# Maturing an antibody Fv against OsmY

## The target surface

The surface covered here belongs to the osmotically-inducible protein OsmY from an unclassified Dyella species. It combines one face of a helix with neighbouring strands and loops, so oily patches lie close to acidic side chains. OsmY proteins are best known as periplasmic proteins made in response to osmotic stress.

Target sequence: MKPSQRGPRDEPGDPAGHAGEQGPRRAQPDDEDILHTICERLAGDADVDASEIDVSVRDGRVLLAGMVPSRQTRRDAEAIAESARGVHEVENRLKVESEDTPPF

Starting Fv, VH then VL: VH: EVQLVESGPGLVQPSQSLSITCTVSGFYVFSYRMHWVRQSPGKGLEWLGVIGIFGKTHYNAAFISRLSITKDNSKSQVFFKMNSLQPNDTAVYYCDRQEFPGLPSDYWGQGTLVTVSA VL: DVLMTQSPLSLPVSLGDQASISCRSSQTLLDSDGDNLLEWYLQKPGQSPKLLIYKASNLEYGVPDRFSGSGSGTDFTLKISRVEAEDLGVYYCFQRFSRIHTFGGGTKLEIK

Predicted complex (target, then binder):
């Protein structure tokens, strides 16, 4: 039996949240830092053509959109996004250019 | 605090080039799509182009032959250059930030008026 | 390019009236994810455009709920249930469905 512990503690944040609470156990990057990291890694990867990729991050949830040249690139971009500290989920909406052409 | 500030020449002679700088603060410009829009006095809004996270650009077809958008991530600046200005290019020019494709721009500069003398 | 046609060009109102503005696109704005990639902006004299509605019907943060957007595909409507003085200005629809984005021609909401 493996308890999934996302639920109760990950429910909507306490609105009484204290402004000075970030620091303690929270060496967590915020969404802007996560976004920056993902973009740097995508730009630096020799095998990923990221020129038409767009990235959004909200509450550690990453959305990938745009166009990539292959399914391998789509998978590699997702893996890069998942590797960033603070990422909880990646939603991959990338479209593959080769699949938009007639088969030969 | 997110801010975008356009800085341009104000007055331009016909056939000259226009250069406008959008200086941003409160966010990393390399992490967002940056758009340019203009509004002619007494006319409507026109979308001019965009520069993406990794530097890819797309331009309005009516302007593609004379428009160049670039950026310098280290200076937090986006650059707009348009050649061969004519009097009907008189407009207020805006930069704006887009969070993600399909979503709207969330922050706009105040705009800079560029007048092309007749 | 996607042509965006607004009507009316000018809409004179009394304060408290309902106002309705139409926008039509030359092709569908409905994307493969089921979103209509249409926005509504208000521009007041001397100010930058302010977003009111995105994805045809979603109200932007801080925008009063007297504004609403509706429509799908090629036909879209912005409504103001009770016009206030702060609502006066020029309204634009805008599509970001294509890589080349376009604005409508504008509708001036003004006191009759």
């Amino acid at each position: 039996m493996k308890p999934s512990q996302r639920g109760p503690r990950d429910e909507p944040g306490d609105p009484a949240g204290h402004a000075g609470e970030q620091g303690p156990r929270r060496a967590q990057p915020d969404d802007e830092d996560i976004l920056h990291t993902i973009c740097e890694r995508l730009a630096g990867d020799a095998d990923v053509d990221a020129s038409e990729i767009d990235v959004s991050v909200r509450d550690g949830r990453v959305l990938l959109a745009g166009m990539v040249p292959s399914r391998q690139t789509r998978r590699d971009a997702e893996a890069i996004a998942e590797s960033a500290r603070g990422v909880h989920e990646v939603e991959n909406r990338l479209k593959v250019e080769s699949e938009d052409t007639p088969p030969f | 605090e997110v801010q975008l500030v356009e800085s341009g020449p104000g007055l331009v002679q016909p056939s000259q080039s226009l250069s406008i700088t959008c200086t941003v603060s409160g966010f990393y410009v390399f992490s967002y799509r940056m758009h340019w829009v203009r509004q002619s006095p007494g006319k409507g809004l026109e979308w001019l182009g965009v520069i993406g996270i990794f530097g890819k650009t797309h331009y309005n077809a009516a302007f593609i032959s004379r428009l160049s958008i670039t950026k310098d991530n280290s200076k937090s600046q986006v650059f707009f250059k348009m050649n061969s200005l004519q009097p009907n290019d008189t407009a207020v020019y805006y930069c704006d930030r887009q969070e993600f494709p399909g979503l709207p721009s969330d922050y706009w500069g105040q705009g800079t008026l560029v007048t092309v003398s007749a | 390019d996607v042509l965006m046609t607004q009507s009316p060009l000018s809409l004179p109102v009394s304060l408290g009236d309902q106002a309705s503005i139409s926008c039509r696109s030359s092709q569908t704005l409905l994307d493969s994810d089921g979103d209509n990639l249409l926005e509504w902006y208000l521009q007041k004299p001397g100010q930058s455009p302010k977003l009111l509605i995105y994805k045809a019907s979603n109200l932007e943060y801080g925008v009063p709920d007297r504004f609403s957007g509706s429509g799908s595909g090629t036909d879209f409507t912005l409504k103001i249930s009770r016009v206030e003085a702060e609502d006066l200005g020029v309204y634009y629809c805008f599509q970001r469905f294509s890589r080349i984005h376009t604005f409508g021609g504008g509708t001036k909401l003004e006191i009759k």

On the target, the helical part of the site runs from Glu32 to Ala43. It offers the acids Glu32, Asp33 and Glu40 alongside the less polar Leu35, Cys39 and Leu42. The strands contribute Ile53, Asp54, Val55, Ser56, Leu63 and Ala65, and Glu52 sits in a loop beside them.

Everything said here about structure and binding comes from computational prediction; none of it was measured. Each design was compared with the reference, meaning the best design so far. The starting Fv was the first reference, and its predicted placement on the target was too uncertain for its contacts to be described.

## The heavy-chain loops

The first design carried the substitution Phe100Asn in CDR-H3 of VH. It was expected to reduce affinity, so the starting Fv remained the reference. Neither version had a reliable placement, so no contact explains the result directly. A plausible reason is that asparagine gave up a large aromatic surface for a small polar group.

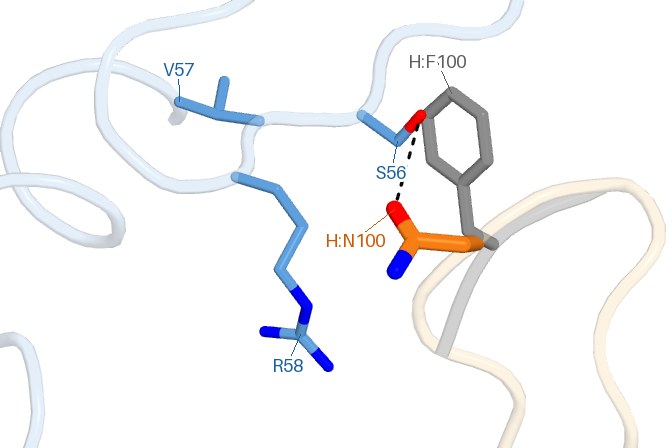
VH Phe100Asn near target Ser56, Val57 and Arg58, with the old side chain in gray, the new one in orange and the target's residues in blue. The close-ups each come from a single predicted structure, whose polar contacts are dashed; only those that persist from model to model count as bonds in the text.

The next design changed two neighbours in CDR-H2 of VH together, Ile53Asp and Phe54Leu. The pair was predicted to reduce affinity, and the reference was kept. The first substitution replaced an oily side chain with a charged one, while the second kept an oily side chain but removed its ring. Either could have been responsible. They were not tested apart, and no trustworthy contacts were available to separate them.

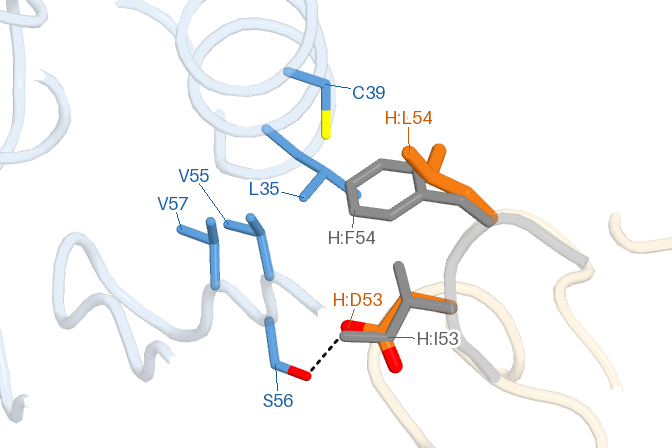
VH Ile53Asp and Phe54Leu near target Leu35, Cys39, Val55, Ser56 and Val57.

In CDR-H1 of VH, Ser31Arg exchanged a small polar side chain for a long, positively charged one. Reduced affinity was expected, and the substitution was not carried forward. An acidic surface might seem to invite arginine, but the prediction did not bear that out at this position. With both placements uncertain, the contacts do not say why; the added bulk is one possibility.

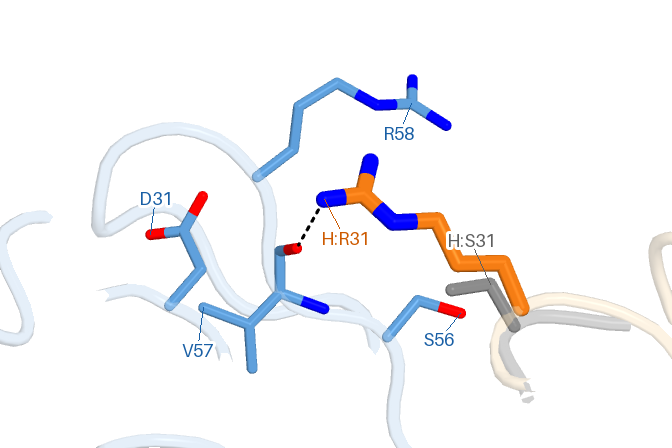
VH Ser31Arg near target Asp31, Ser56, Val57 and Arg58.

Another design joined two VH loops, with Phe30Thr in CDR-H1 and Phe100His in CDR-H3. Together they were expected to reduce affinity, leaving the starting Fv in place. Both substitutions shortened an oily aromatic side chain or made it more polar, which may have weakened burial against the target. The result cannot be assigned to either one, and neither side chain had a dependable position before or after.

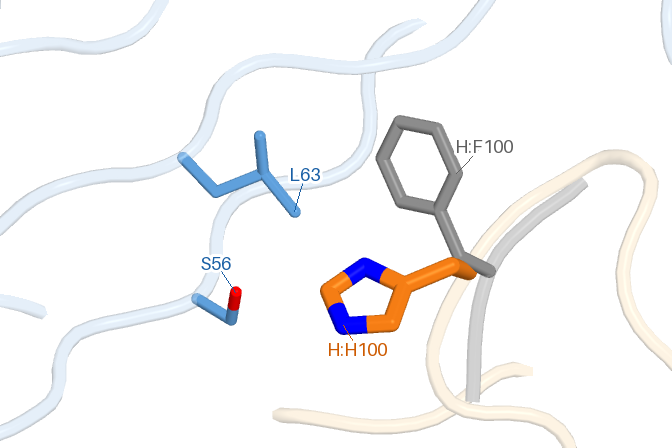
VH Phe100His, one of the paired substitutions, near target Ser56 and Leu63.

Tyr28Asp, also in CDR-H1 of VH, replaced an aromatic side chain with a short acid. The model expected it to reduce affinity, and the reference did not change. No contacts could be compared with confidence. The loss of the ring, together with a new negative charge facing a target rich in acids, offers a reasonable but unproven explanation.

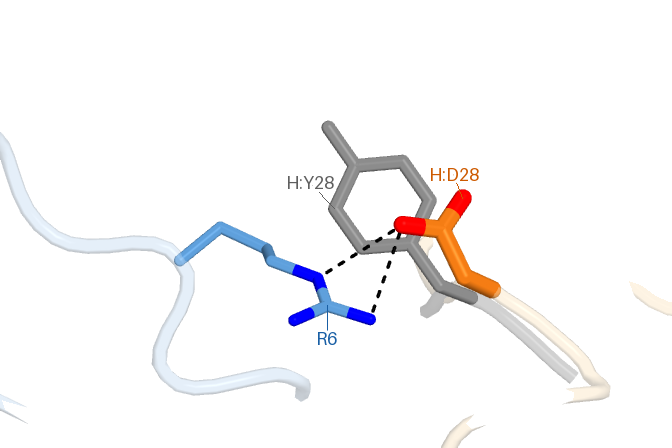
VH Tyr28Asp near target Arg6.

## CDR-L1 and CDR-H3

The light chain came next, with Asp33Ser in CDR-L1 of VL. This substitution too was expected to reduce affinity, and it was set aside. Serine is polar but carries no charge, so a lost attraction to a basic target residue is possible. The uncertain placements could not confirm it.

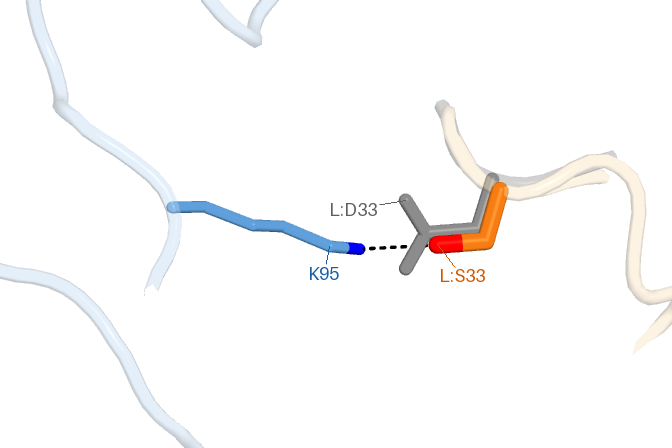
VL Asp33Ser near target Lys95.

Back in CDR-H3 of VH, Phe100Asp put an acid where the reference had an aromatic ring. Lower affinity was expected, and phenylalanine was retained. The contacts were again unresolved. As with asparagine at this position, the large oily surface was gone, and that shared loss is the simplest inference.

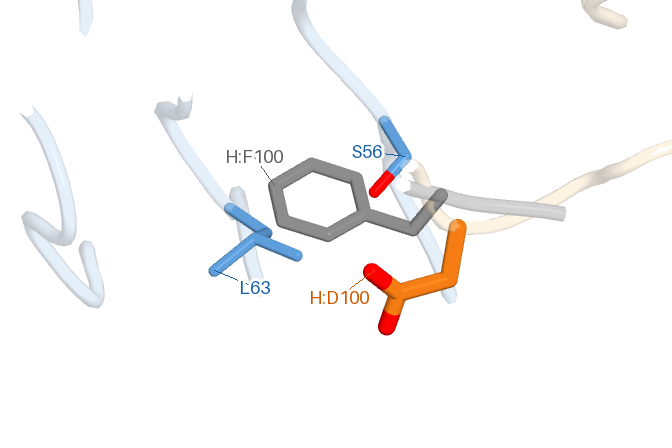
VH Phe100Asp near target Ser56 and Leu63.

At the adjacent VH residue, Pro101Val replaced a rigid ring with a branched, oily side chain. This substitution was expected to enhance affinity, and the design became the new reference. It also had a placement clear enough to read: the backbone of Val101 formed a hydrogen bond with target Asp54, and the residue packed against that same aspartate. Proline's contacts had been unresolved, so a true before-and-after comparison is not possible. Valine's less constrained backbone may have helped the loop settle there.

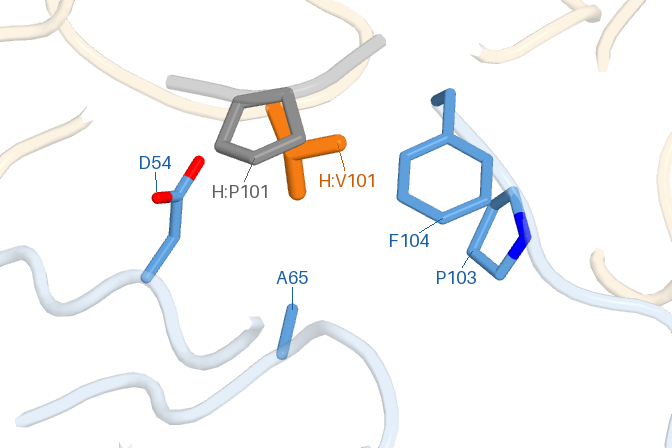
VH Pro101Val near target Asp54, Ala65, Pro103 and Phe104.

## The light-chain edge

Glu60Ile changed an acid in CDR-L2 of VL to an oily residue. Affinity was expected to stay about the same, so the substitution was not adopted. In the reference, Glu60 had made only slight contact with target Arg6; Ile60 had no lasting contact, and the binder's placement shifted. So little interaction was present at the outset that a near-neutral result is unsurprising.

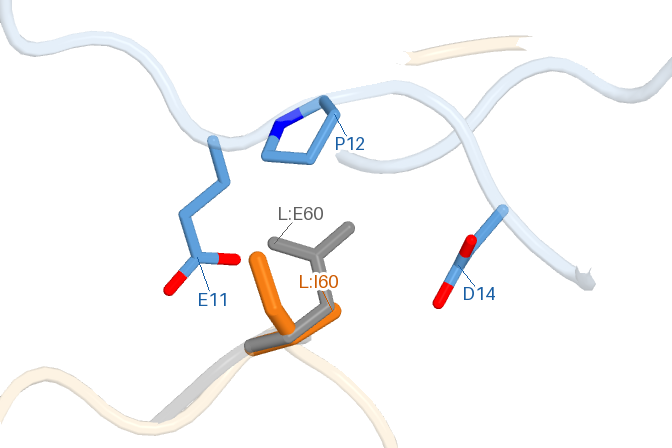
VL Glu60Ile near target Glu11, Pro12 and Asp14.

The same VL position was then changed by Glu60Val. This time affinity was expected to fall, and Glu60 stayed in the reference. The faint contact with target Arg6 gave way to an uncertain placement. Isoleucine and valine are both oily and uncharged, so loss of charge alone does not account for their different outcomes, and the contacts do not resolve the matter.

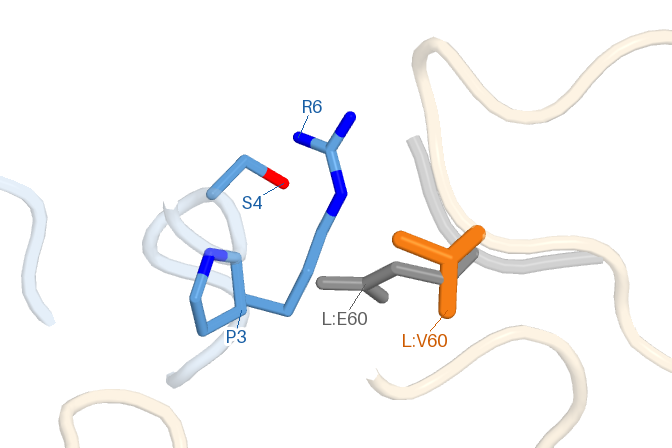
VL Glu60Val near target Pro3, Ser4 and Arg6.

Two VL substitutions followed in one design, Leu37Ile in CDR-L1 and His101Tyr in CDR-L3. Affinity was predicted to be essentially unchanged, and the pair was not carried forward. None of the four side chains, old or new, held a lasting contact with the target. The placement shifted, and VH Phe54 gained packing against target Ser51, but that gain brought no clear predicted benefit.

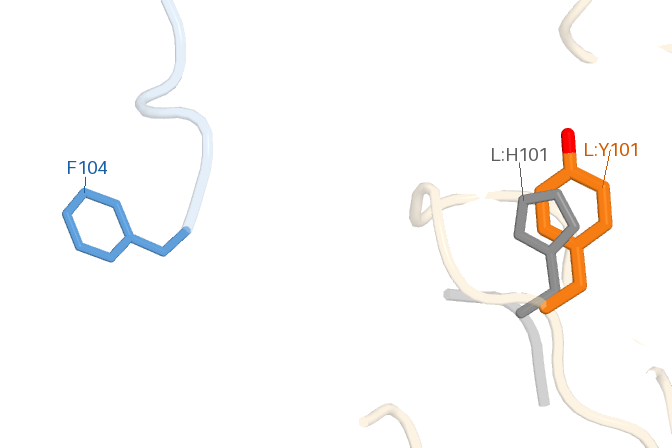
VL His101Tyr, one of the paired substitutions, near target Phe104.

## The helix-facing loops and CDR-L1

Phe30Met in CDR-H1 of VH exchanged an aromatic side chain for a flexible, oily one. It was expected to enhance affinity, and Met30 entered the reference. Both residues packed against target His36, Cys39 and Glu40, so the list of contacts does not explain the improvement. The placement did shift, and methionine's flexibility may have allowed a better fit.

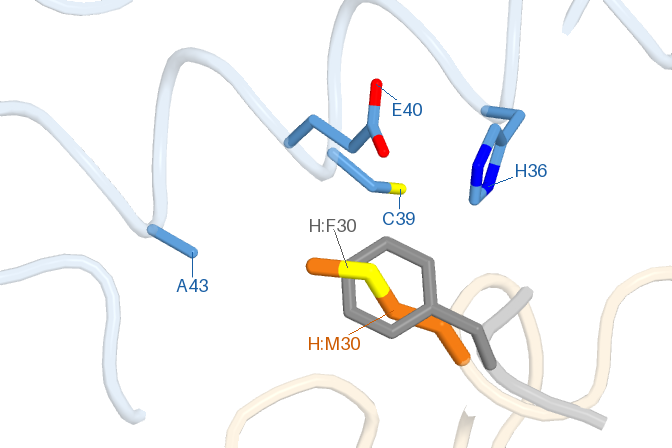
VH Phe30Met near target His36, Cys39, Glu40 and Ala43.

The following design combined Gly52Leu in CDR-H2 of VH with Ser32Asp in CDR-L1 of VL. The combination was predicted to enhance affinity, and both substitutions were carried forward. VH Gly52 had made no lasting contact, whereas Leu52 packed against target Glu52. VL Ser32 had formed a hydrogen bond with target Lys95; Asp32 formed a salt bridge with it instead. Added packing and opposite charges are both sensible contributors, but the substitutions were not separated, and the placement moved as well.

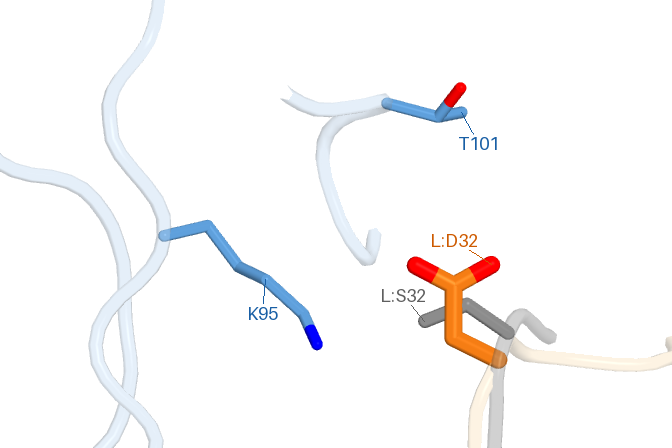
VL Ser32Asp, one of the paired substitutions, near target Lys95 and Thr101.

## The basic and C-terminal edge

Asp33Tyr returned to CDR-L1 of VL, replacing an acid with a large aromatic residue. Affinity was expected to remain about the same, so Asp33 was kept. A salt bridge with target Arg93 was exchanged for packing against that same arginine. Elsewhere, VH Met30 gained packing on target His36, while VH Leu52 lost its packing on target Glu52 and VH His58 lost its hydrogen bond there. These gains and losses may have roughly offset one another.

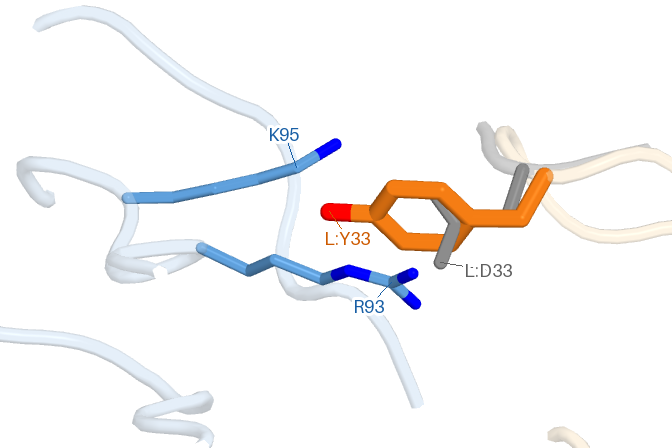
VL Asp33Tyr near target Arg93 and Lys95.

In CDR-L3 of VL, Phe97Tyr added a polar hydroxyl to an aromatic ring. Little change in affinity was expected, and phenylalanine stayed in the reference. Phe97 had packed against target Phe104 and shared a backbone-to-backbone hydrogen bond with it; Tyr97 kept only slight contact. That local loss would suggest weaker binding, so the near-neutral prediction is not explained by these contacts. The placement shifted too.

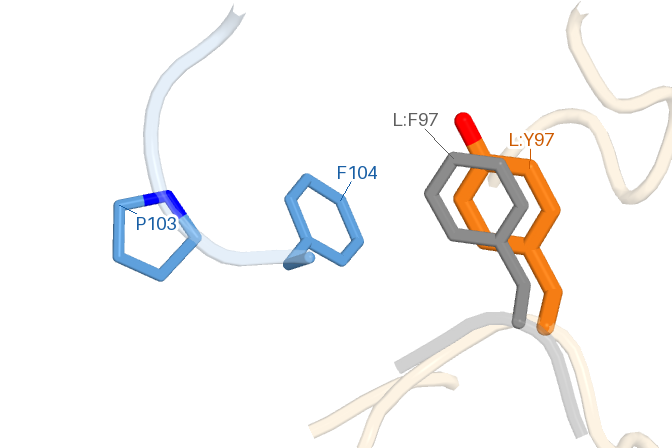
VL Phe97Tyr near target Pro103 and Phe104.

## CDR-H2 beside Glu52

His58Tyr in CDR-H2 of VH replaced one ring with a larger one bearing a hydroxyl. It was expected to enhance affinity and was accepted into the reference. The hydrogen bond to target Glu52 was preserved, and Tyr58 also packed against that residue. The larger aromatic surface probably contributed, although the placement shifted as well.

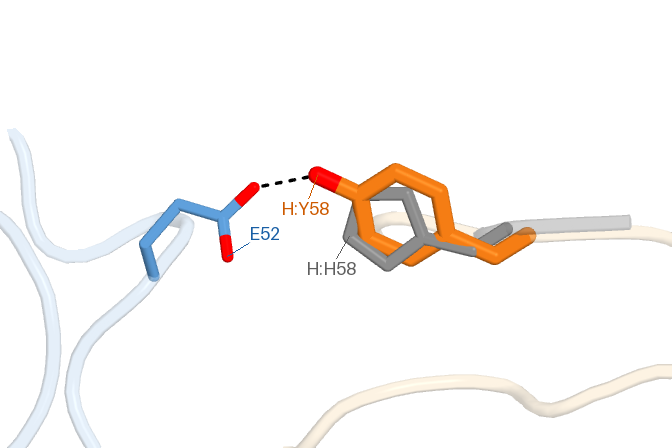
VH His58Tyr near target Glu52.

## The completed interface

That last reference was the best design overall. It carried Phe30Met, Gly52Leu, His58Tyr and Pro101Val in VH, and Ser32Asp in VL. Its affinity was predicted to be far higher than that of the starting Fv, and its interface was predicted with confidence.

Final Fv, VH then VL: VH: EVQLVESGPGLVQPSQSLSITCTVSGFYVMSYRMHWVRQSPGKGLEWLGVILIFGKTYYNAAFISRLSITKDNSKSQVFFKMNSLQPNDTAVYYCDRQEFVGLPSDYWGQGTLVTVSA VL: DVLMTQSPLSLPVSLGDQASISCRSSQTLLDDDGDNLLEWYLQKPGQSPKLLIYKASNLEYGVPDRFSGSGSGTDFTLKISRVEAEDLGVYYCFQRFSRIHTFGGGTKLEIK

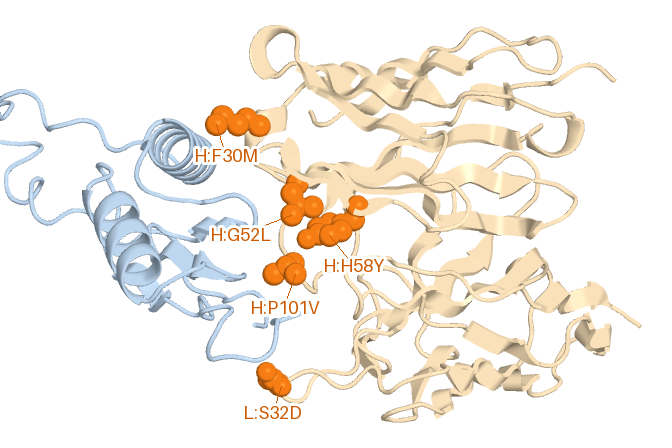
The whole final complex, with the target in pale blue, the binder in pale orange and the side chains that differ from the start as orange spheres.

## What this target wants from a binder

The predictions favored a heavy chain that paired oily contacts with well-placed polar ones. In the final model, VH Phe100 packed against target Asp54, Val55, Ser56, Leu63 and Ala65. That position appears to need a large, oily aromatic: asparagine and aspartate were each expected to weaken binding, as was histidine, though only alongside Phe30Thr. Beside it, valine was favored over proline at VH 101, where the backbone hydrogen bond to target Asp54 persisted.

Against the helix, VH Tyr28 contacted target Glu32, Asp33 and His36, and aspartate was a poor replacement. VH Met30 packed on target Cys39 and Glu40; methionine was favored over phenylalanine, while threonine was never judged alone. VH Ser31 lay against target Leu35, and a small residue was preferred there to arginine. VH Ile53 and Phe54 both reached target Cys39, with Phe54 extending to Leu42, Ala43, Ala50 and Ile53. Keeping both is prudent, though the paired test cannot show which mattered more.

Target Glu52 was a second focus. VH Tyr58 was favored over histidine, combining a hydrogen bond with packing. VH Leu52 added contact there, but its benefit was never separated from that of VL Asp32. Positive charge suited particular places: VH Lys56 and VL Arg99 formed salt bridges with target Glu52, and VH Arg33 did so with target Asp54. None of these three was varied, so their importance is inferred from the model alone.

On the light chain, an acid at VL 33 could pair with target Arg93. Serine was predicted to be worse there and tyrosine about equal. VL Asp32 paired with target Lys95 when introduced, but that bridge was not among the final model's confident contacts. Changes at VL 60 and 97, and the joint change at 37 and 101, brought no predicted gain.

The predictions therefore advise against placing acids at VH 28 or 100, trimming the aromatic at VH 100, or assuming that any added positive charge will help against an acidic surface.